# Shaping a nanobody against an ArsR-type helix-turn-helix protein

The binder covers a largely helical surface, with both oily and charged side chains, on an HTH arsR-type domain-containing protein from a Poribacteria bacterium.

Target: MVLFLILCREECCVCELEAITGWEQSRISHQLRLLRLSGLVESRREGKYVIYFVPERIKEDELFRAIYHRAELPSEIVDKIRFVKSLRMRESGETEASRGAMANG

Starting nanobody: QVQLQESGGGLVQAGGSLRLSCAGSGRSLAGYSMAWFRQAPGKEREFVSSIRSDDNSTVYRDSVKGRFTIARDNAANAVYLQMNSLKPEDTAVYYCAAVNLRTASFYWGQGTQVTVSS

Backbone model:
């Protein structure tokens, strides 16, 4: 549950999940495998990293939205997510650049 | 292991300035990305600013952009937060944090009180 809730807030690689949770890599990898097999989490490759995320269709599903809004992460975990997110500069990141001037295509 | 100690807090009138320092001991901060968080009484701790370990890129929460500046000084093994144009809403305990994503290491400081009187 914790990894799913983290990934609902922010996509992560395994190293980021290790830093956020303090868990061993093997525990994280095992739970990510289960989440992927259940269809709740997907992955993509970005360079040398595998990025895990919850697909938008899952986050927008009414049942999962109700569960997600009801379930809370510990405040320390939320703080770590915010810190990690800030390091990737995603507010001004590649997604915004690729959307802007390229809208004519 | 890194130990973080904040300093530079105090009482200041609205519109004033303070410079917070976060000194690292036990290990160099050079491999760590650094952040400032703050917590007002009865509220959750909130992100203020960060600076990346590799290229010193910075991020700020919207409410402090243009007023606060985060800076790293590796020679002093410290990170700073220059806070200008302070408002009563900035009153909080300010915490320094460090992370090294390669080693999955996270550390928090003890906090320093900032009080902005109107």
């Amino acid at each position: 549950m914790v990894l799913f809730l983290i990934l609902c807030r922010e996509e992560c690689c395994v190293c980021e999940l290790e830093a956020i949770t303090g868990w061993e890599q093997s525990r994280i990898s095992h739970q990510l495998r289960l989440l992927r097999l259940s269809g709740l989490v997907e992955s993509r490759r970005e360079g040398k990293y595998v990025i895990y995320f919850v697909p938008e269709r899952i986050k927008e599903d009414e049942l999962f939205r109700a569960i997600y809004h009801r379930a809370e992460l510990p405040s320390e975990i939320v703080d770590k997510i915010r810190f990690v997110k800030s390091l990737r500069m995603r507010e001004s990141g590649e997604t915004e650049a690729s959307r802007g001037a390229m809208a004519n295509g | 292991q890194v130990q973080l100690q904040e300093s530079g807090g105090g009482l200041v009138q609205a519109g004033g300035s303070l410079r917070l320092s976060c000194a690292g001991s036990g290990r160099s901060l050079a491999g760590y990305s650094m952040a400032w968080f703050r917590q007002a009484p009865g509220k959750e701790r909130e992100f203020v600013s960060s600076i990346r370990s590799d290229d010193n890129s910075t991020v700020y929460r919207d409410s402090v952009k243009g007023r606060f500046t985060i800076a790293r000084d590796n020679a002093a093994n410290a990170v700073y937060l220059q806070m200008n144009s302070l408002k009563p809403e900035d009153t909080a305990v300010y915490y320094c944090a460090a992370v090294n994503l390669r080693t999955a290491s996270f550390y928090w400081g003890q906090g320093t009180q900032v009080t902005v009187s109107s």

Every structure and outcome here is computed, with no affinity measurements behind it. Numbering is sequential along each chain, and the CDRs are the nanobody's binding loops. Each trial mutates the template, the best design so far. Mutated residues are always the binder's, and the residues they touch are the target's.

## Arginine 52 to threonine, alanine 98 to isoleucine

Problem: Arg52 (CDR2) packs against Leu87 and hydrogen-bonds to its backbone, while Ala98 (CDR3) grazes Phe83. Do these mutations affect binding?

Solution: They seem to: predicted binding weakens greatly, and no reliable pose emerges. Threonine is probably too short to reach that backbone.

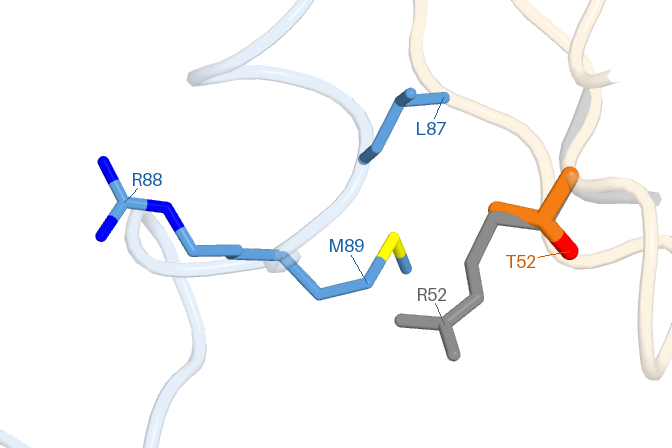
Arginine 52 to threonine on the template's pose near Leu87, with the old side chain gray, the new orange and target residues blue. Dashes in these pictures mark polar contacts in a single prediction; only those that persist from model to model count as bonds in the text.

## Valine 59 to tyrosine, alanine 104 to methionine

Problem: Val59 (CDR2) rests on Ser86, and Ala104 (CDR3) on Glu18 and Ala19. Is this a gain-of-binding variant?

Solution: No, it is predicted to lose heavily, with its placement uncertain. Either larger side chain could crowd the interface.

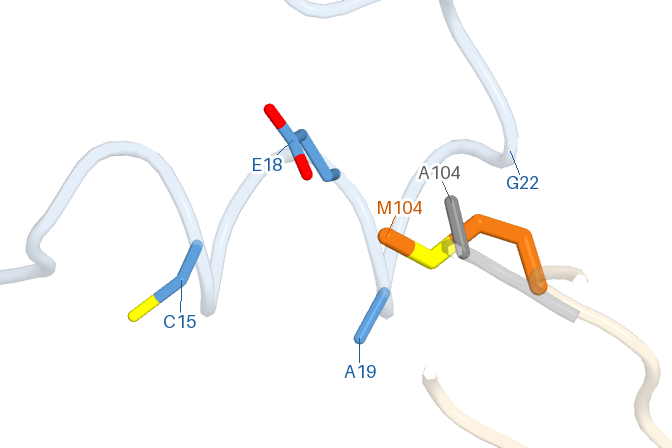
Alanine 104 to methionine near the target's Glu18 and Ala19.

## Arginine 102 to isoleucine, alanine 104 to glycine

Problem: In CDR3, Arg102 has no steady partner, while Ala104 meets Glu18 and Ala19. Could you say whether this change is favourable?

Solution: Yes, the prediction is favourable, and both mutations enter the template. Ile102 brushes Cys15, and Gly104 skims Cys15, Glu18 and Ala19. Glycine may let the loop settle more comfortably, though either mutation could be responsible.

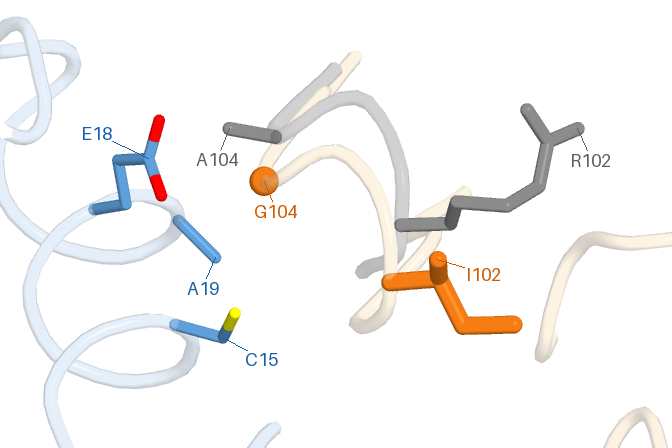
Arginine 102 to isoleucine and alanine 104 to glycine beside Cys15, Glu18 and Ala19.

## Serine 33 to tryptophan, arginine 52 to valine

Problem: Ser33 (CDR1) lies against Phe83 and Leu87, and Arg52 bonds to Leu87's backbone. Would these mutations make the binder better?

Solution: Probably not; the model looks far worse and lacks a dependable pose. Valine's side chain cannot hydrogen-bond, and tryptophan may be too bulky.

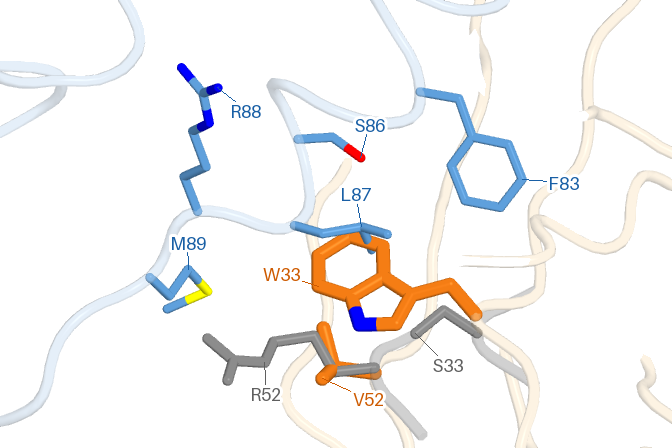
Serine 33 to tryptophan and arginine 52 to valine on the template's pose near Phe83 and Leu87.

## Serine 33 to glutamate, serine 50 to lysine

Problem: Ser33 touches Phe83 and Leu87; Ser50 (CDR2) touches Phe83 and hydrogen-bonds to Ser86. Does this version bind better than the template?

Solution: No, it is predicted to be much poorer, with no clear docking. Burying charges against oily residues is probably costly.

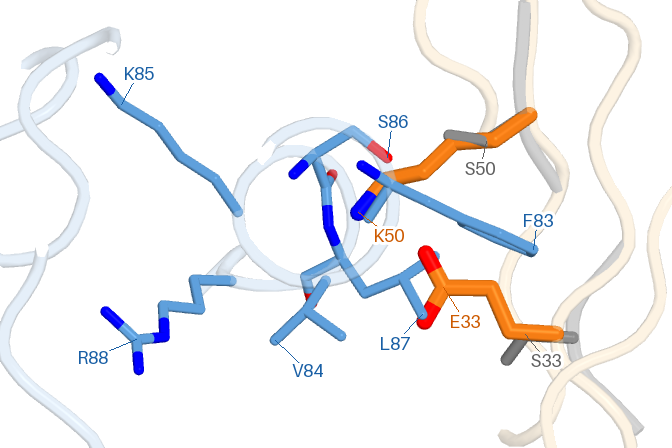
Serine 33 to glutamate and serine 50 to lysine on the template's pose near Phe83, Ser86 and Leu87.

## Serine 33 to methionine, isoleucine 102 to leucine

Problem: Ser33 meets Phe83 and Leu87, while Ile102 brushes Cys15. Would the mutated complex be more or less stable?

Solution: Much less stable, by prediction. No trustworthy pose explains why, but adding an oily side chain beside an oily patch is apparently not enough.

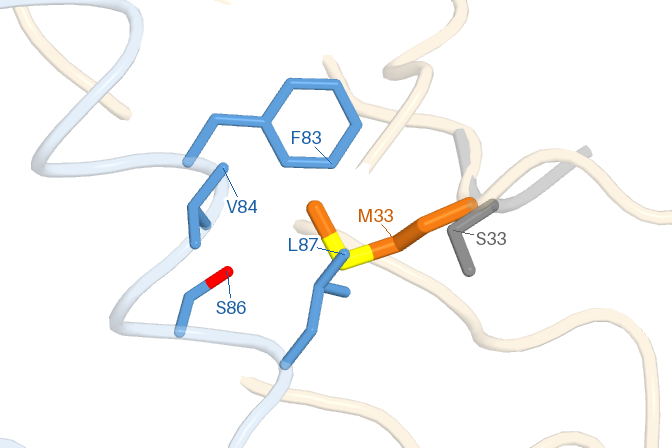
Serine 33 to methionine on the template's pose near Phe83 and Leu87.

## Serine 50 to leucine, threonine 103 to asparagine

Problem: Ser50 contacts Phe83 and Ser86, and Thr103 (CDR3) grazes Glu18. Tell me whether binding changes.

Solution: It seems to: modelled binding falls sharply, leaving the pose unresolved. Leucine probably adds unwelcome bulk, and it lacks the hydroxyl that bonds to Ser86.

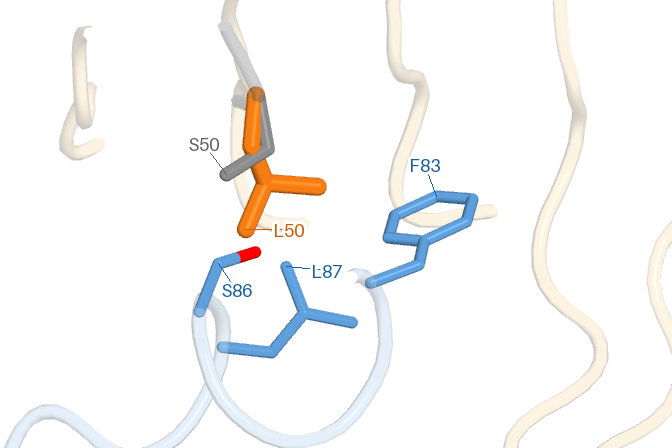
Serine 50 to leucine on the template's pose near Phe83 and Ser86.

## Serine 33 to histidine, serine 105 to glutamate

Problem: Ser33 packs against Phe83 and Leu87; Ser105 (CDR3) makes no lasting contact. Should this count as a gain in binding?

Solution: Yes, a gain is predicted, and both mutations are kept. His33 retains both partners, perhaps fitting its compact ring against them, while Glu105 stays free. The binder's Asp55 gains a salt bridge to the target's Arg90. Binder Arg52 stops packing on Leu87 and meets Arg90 despite their like charges. Neither mutation can be credited alone.

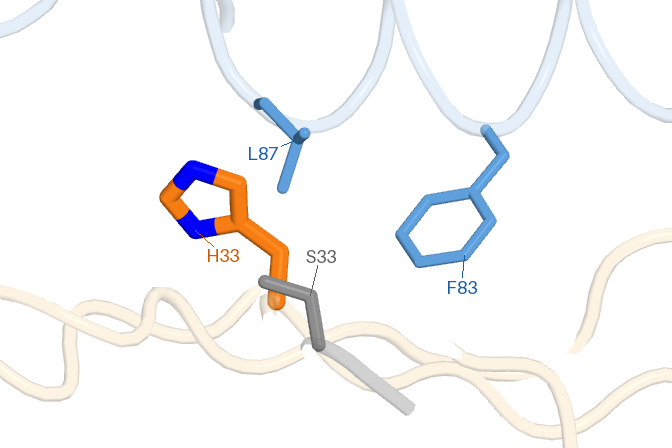
Serine 33 to histidine beside Phe83 and Leu87.

## Valine 59 to proline, valine 99 to glutamine

Problem: Val59 now touches Ser86 and Met89, and Val99 (CDR3) touches Phe83. Is this change favourable?

Solution: No, it is computed to be very unfavourable, without a settled pose. Proline may distort the backbone, and glutamine may be too long beside Phe83.

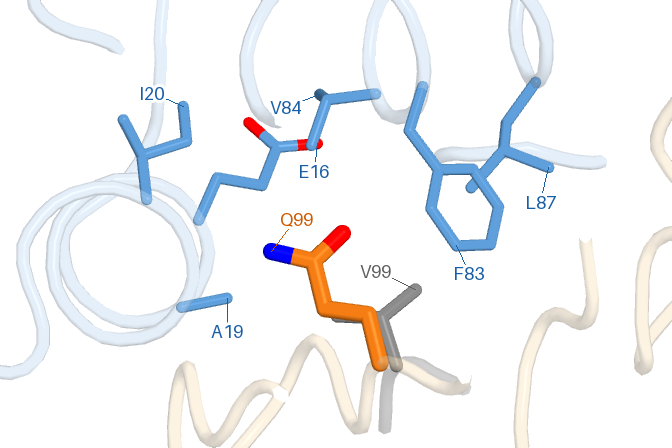
Valine 99 to glutamine on the template's pose near Ala19 and Phe83.

## Histidine 33 to asparagine, aspartate 54 to serine

Problem: His33 leans on Phe83 and Leu87; Asp54 (CDR2) has no regular partner. Would this pair improve the binder?

Solution: Probably not; the prediction is far worse. Asn33 keeps both contacts and Ser54 makes none, but the pose shifts, parting binder Asp55 from Arg90 and binder Leu101 from Glu16. Histidine's ring may help set the binding angle.

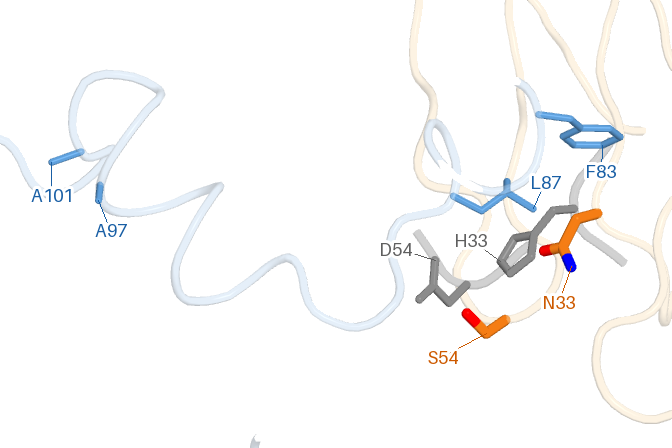
Histidine 33 to asparagine and aspartate 54 to serine, with the target's Phe83 and Leu87.

## Histidine 33 to tryptophan, methionine 34 to tryptophan

Problem: In CDR1, His33 covers Phe83 and Leu87, while Met34 only skims Phe83. Is this version better than the template?

Solution: No, it is expected to bind far worse, and finds no convincing pose. Two large rings probably overfill the space.

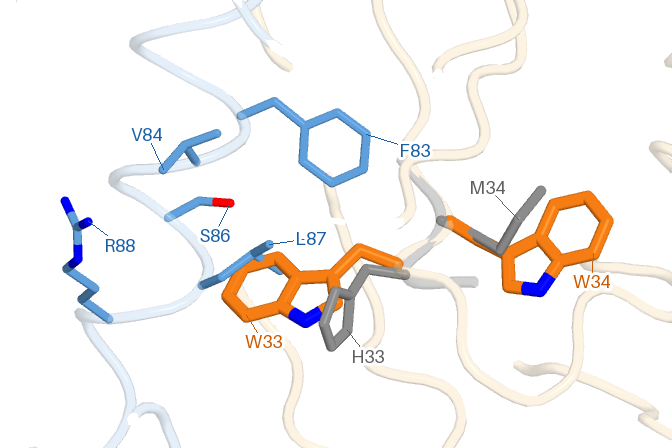
Histidine 33 and methionine 34 to tryptophan on the template's pose near Phe83 and Leu87.

## Serine 50 to aspartate, valine 59 to tryptophan

Problem: Ser50 touches Phe83, Val59 touches Met89, and both meet Ser86. Would the complex become more or less stable?

Solution: Far less stable in the model, with uncertain docking. A buried charge and an oversized ring are both plausible causes.

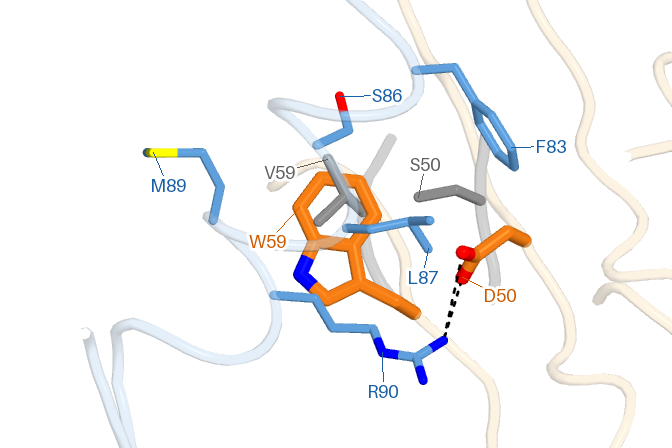
Serine 50 to aspartate and valine 59 to tryptophan around Phe83, Ser86 and Met89.

## Serine 50 to asparagine, valine 99 to isoleucine

Problem: Ser50 and Val99 both contact Phe83, and Ser50 bonds to Ser86. Is binding affected?

Solution: It seems so: predicted binding weakens markedly. Yet Asn50 bonds to Ser86's side chain and backbone and touches Leu87, while Ile99 meets Ala19 and Phe83. Elsewhere, binder Glu44 and Arg45 engage Arg82, but binder Val59 loses Ser86 and Trp108 loses its bond to Glu76. The new contacts may come at the expense of overall fit.

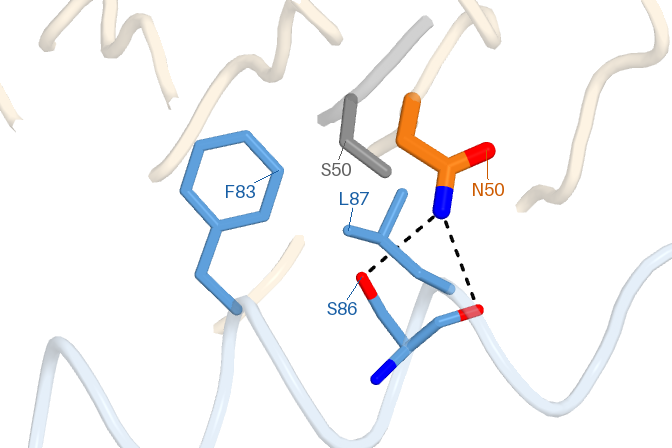
Serine 50 to asparagine beside Phe83, Ser86 and Leu87.

## Serine 57 to alanine, phenylalanine 106 to histidine

Problem: Ser57 (CDR2) grazes Arg90, and Phe106 (CDR3) packs against Lys80 and Phe83. Does this variant gain binding?

Solution: No, a large loss is predicted, with no firm pose. The more polar histidine probably covers Phe83 less well.

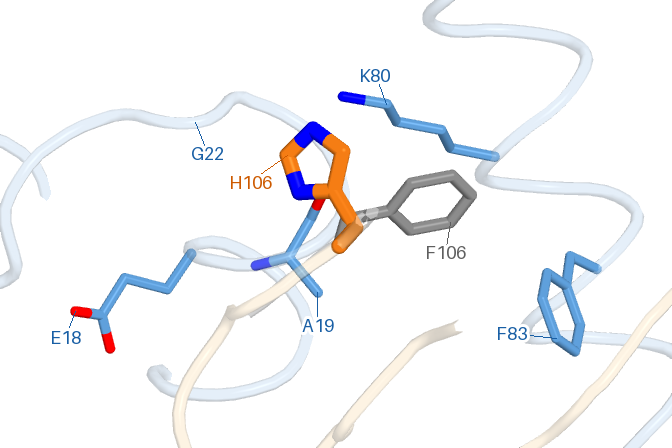
Phenylalanine 106 to histidine on the template's pose near Lys80 and Phe83.

## Valine 99 to threonine, threonine 103 to lysine

Problem: Val99 rests on Phe83, and Thr103 lightly touches Glu18. Would you call this change favourable?

Solution: Yes, it is modelled as favourable, and both mutations carry forward. The two contacts persist, and binder Leu101 gains packing on Val84. Threonine preserves valine's shape, and lysine may complement Glu18's charge, although no salt bridge appears and their contributions cannot be separated.

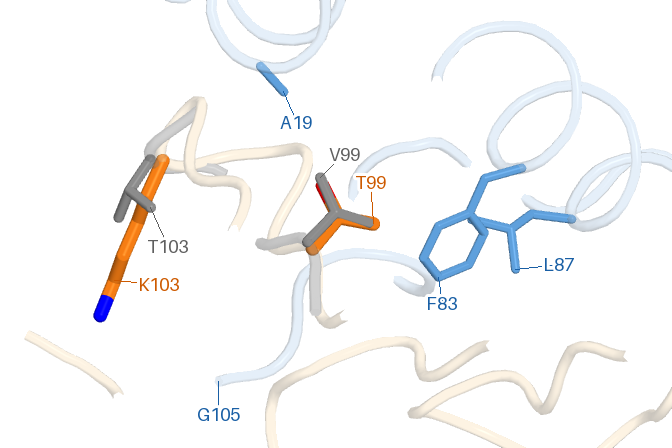
Valine 99 to threonine and threonine 103 to lysine, with the target's Ala19, Phe83 and Leu87.

## Arginine 52 to lysine, glycine 104 to glutamine

Problem: Arg52 bonds to Leu87's backbone near the like-charged Arg90; Gly104 skims Cys15, Glu18 and Ala19. Would these mutations help?

Solution: Probably not; the computed result is much worse. Lys52 keeps the bond, packs on Leu87 and bonds to Ser92, while Gln104 reaches Gly22. The pose shifts, perhaps pushed by glutamine's bulk. Despite new contacts with target Arg82 and Arg88, binder Ser50 loses Phe83, Asp55 loses Arg90 and Leu101 loses Glu16.

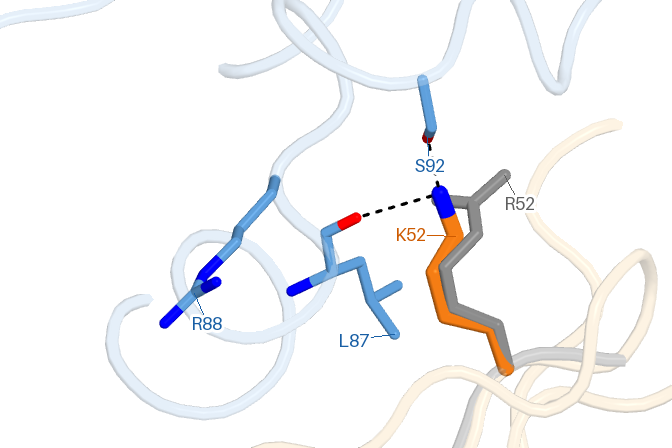
Arginine 52 to lysine near Leu87 and Ser92, with the template laid onto the new pose.

## Arginine 52 to proline, leucine 101 to arginine

Problem: Arg52 holds Leu87's backbone, and Leu101 (CDR3) packs against Glu16 and Val84. Does this version beat the template?

Solution: No, it is predicted to be far poorer, with no credible pose. Proline cannot donate the hydrogen bond, and arginine may fit badly against Val84.

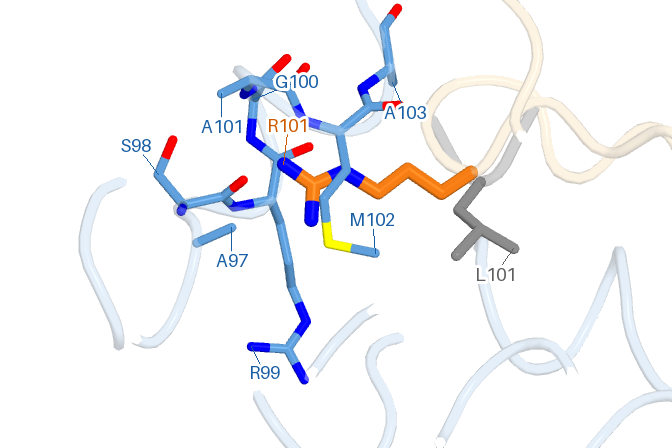
Leucine 101 to arginine on the template's pose near target residues Ala97 to Ala103.

## Aspartate 55 to threonine, leucine 101 to alanine

Problem: Asp55 (CDR2) forms a salt bridge with Arg90, and Leu101 meets Glu16 and Val84. Would the complex be more or less stable?

Solution: Less stable, by prediction. Thr55 has no steady partner, and Ala101 only brushes Glu18, Ala19 and Leu87. The pose shifts, separating binder Ser50 from Phe83 and breaking binder Trp108's bond to Glu76. Losing both a charge pair and oily packing probably outweighs moving Arg52 away from Arg90.

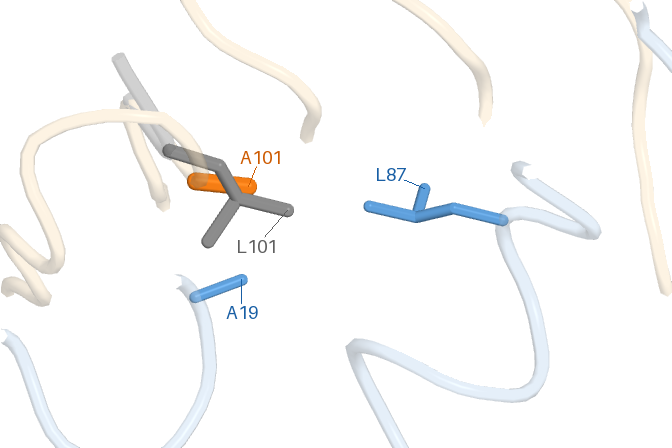
Leucine 101 to alanine near the target's Ala19 and Leu87, with the template laid onto the new pose.

## What this target wants

The best design carries His33, Thr99, Ile102, Lys103, Gly104 and Glu105. It is predicted to bind far better than the start, with a confidently modelled interface.

Final nanobody: QVQLQESGGGLVQAGGSLRLSCAGSGRSLAGYHMAWFRQAPGKEREFVSSIRSDDNSTVYRDSVKGRFTIARDNAANAVYLQMNSLKPEDTAVYYCAATNLIKGEFYWGQGTQVTVSS

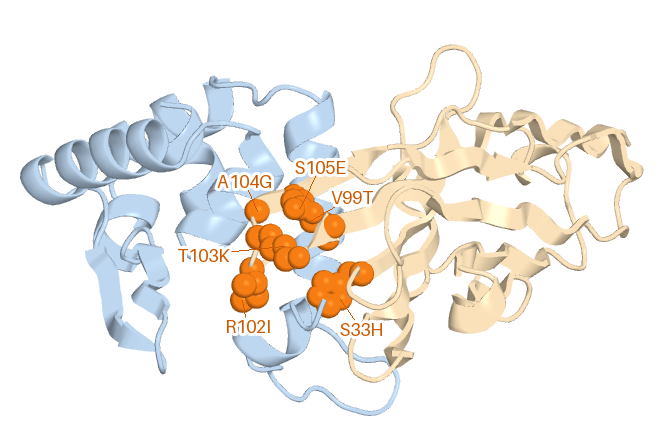
The final complex, with the target pale blue, the binder pale orange and mutated side chains as orange spheres.

The predictions favor enclosing the target's Phe83 with the binder's aromatic His33, Phe37 and Phe106 and its small Ala35, Ser50, Ala97 and Thr99. They also favor an oily binder Leu101 against Val84, a compact Val59 against Ser86 and Met89, and minimal bulk at 104.

Polar contacts surround this core. Binder Ser50 hydrogen-bonds to Ser86, Arg52 to Leu87's backbone and Trp108 to Glu76. Binder Arg45, Asp55 and Lys65 form salt bridges with the target's Asp79, Arg90 and Glu91, respectively.

Because the mutations come in pairs, single-position lessons remain inferences. Still, the predictions argue against replacing binder Ser50, Arg52 or Leu101, putting large rings at 33 or 59, lengthening 99 or 104, and burying charge against Phe83.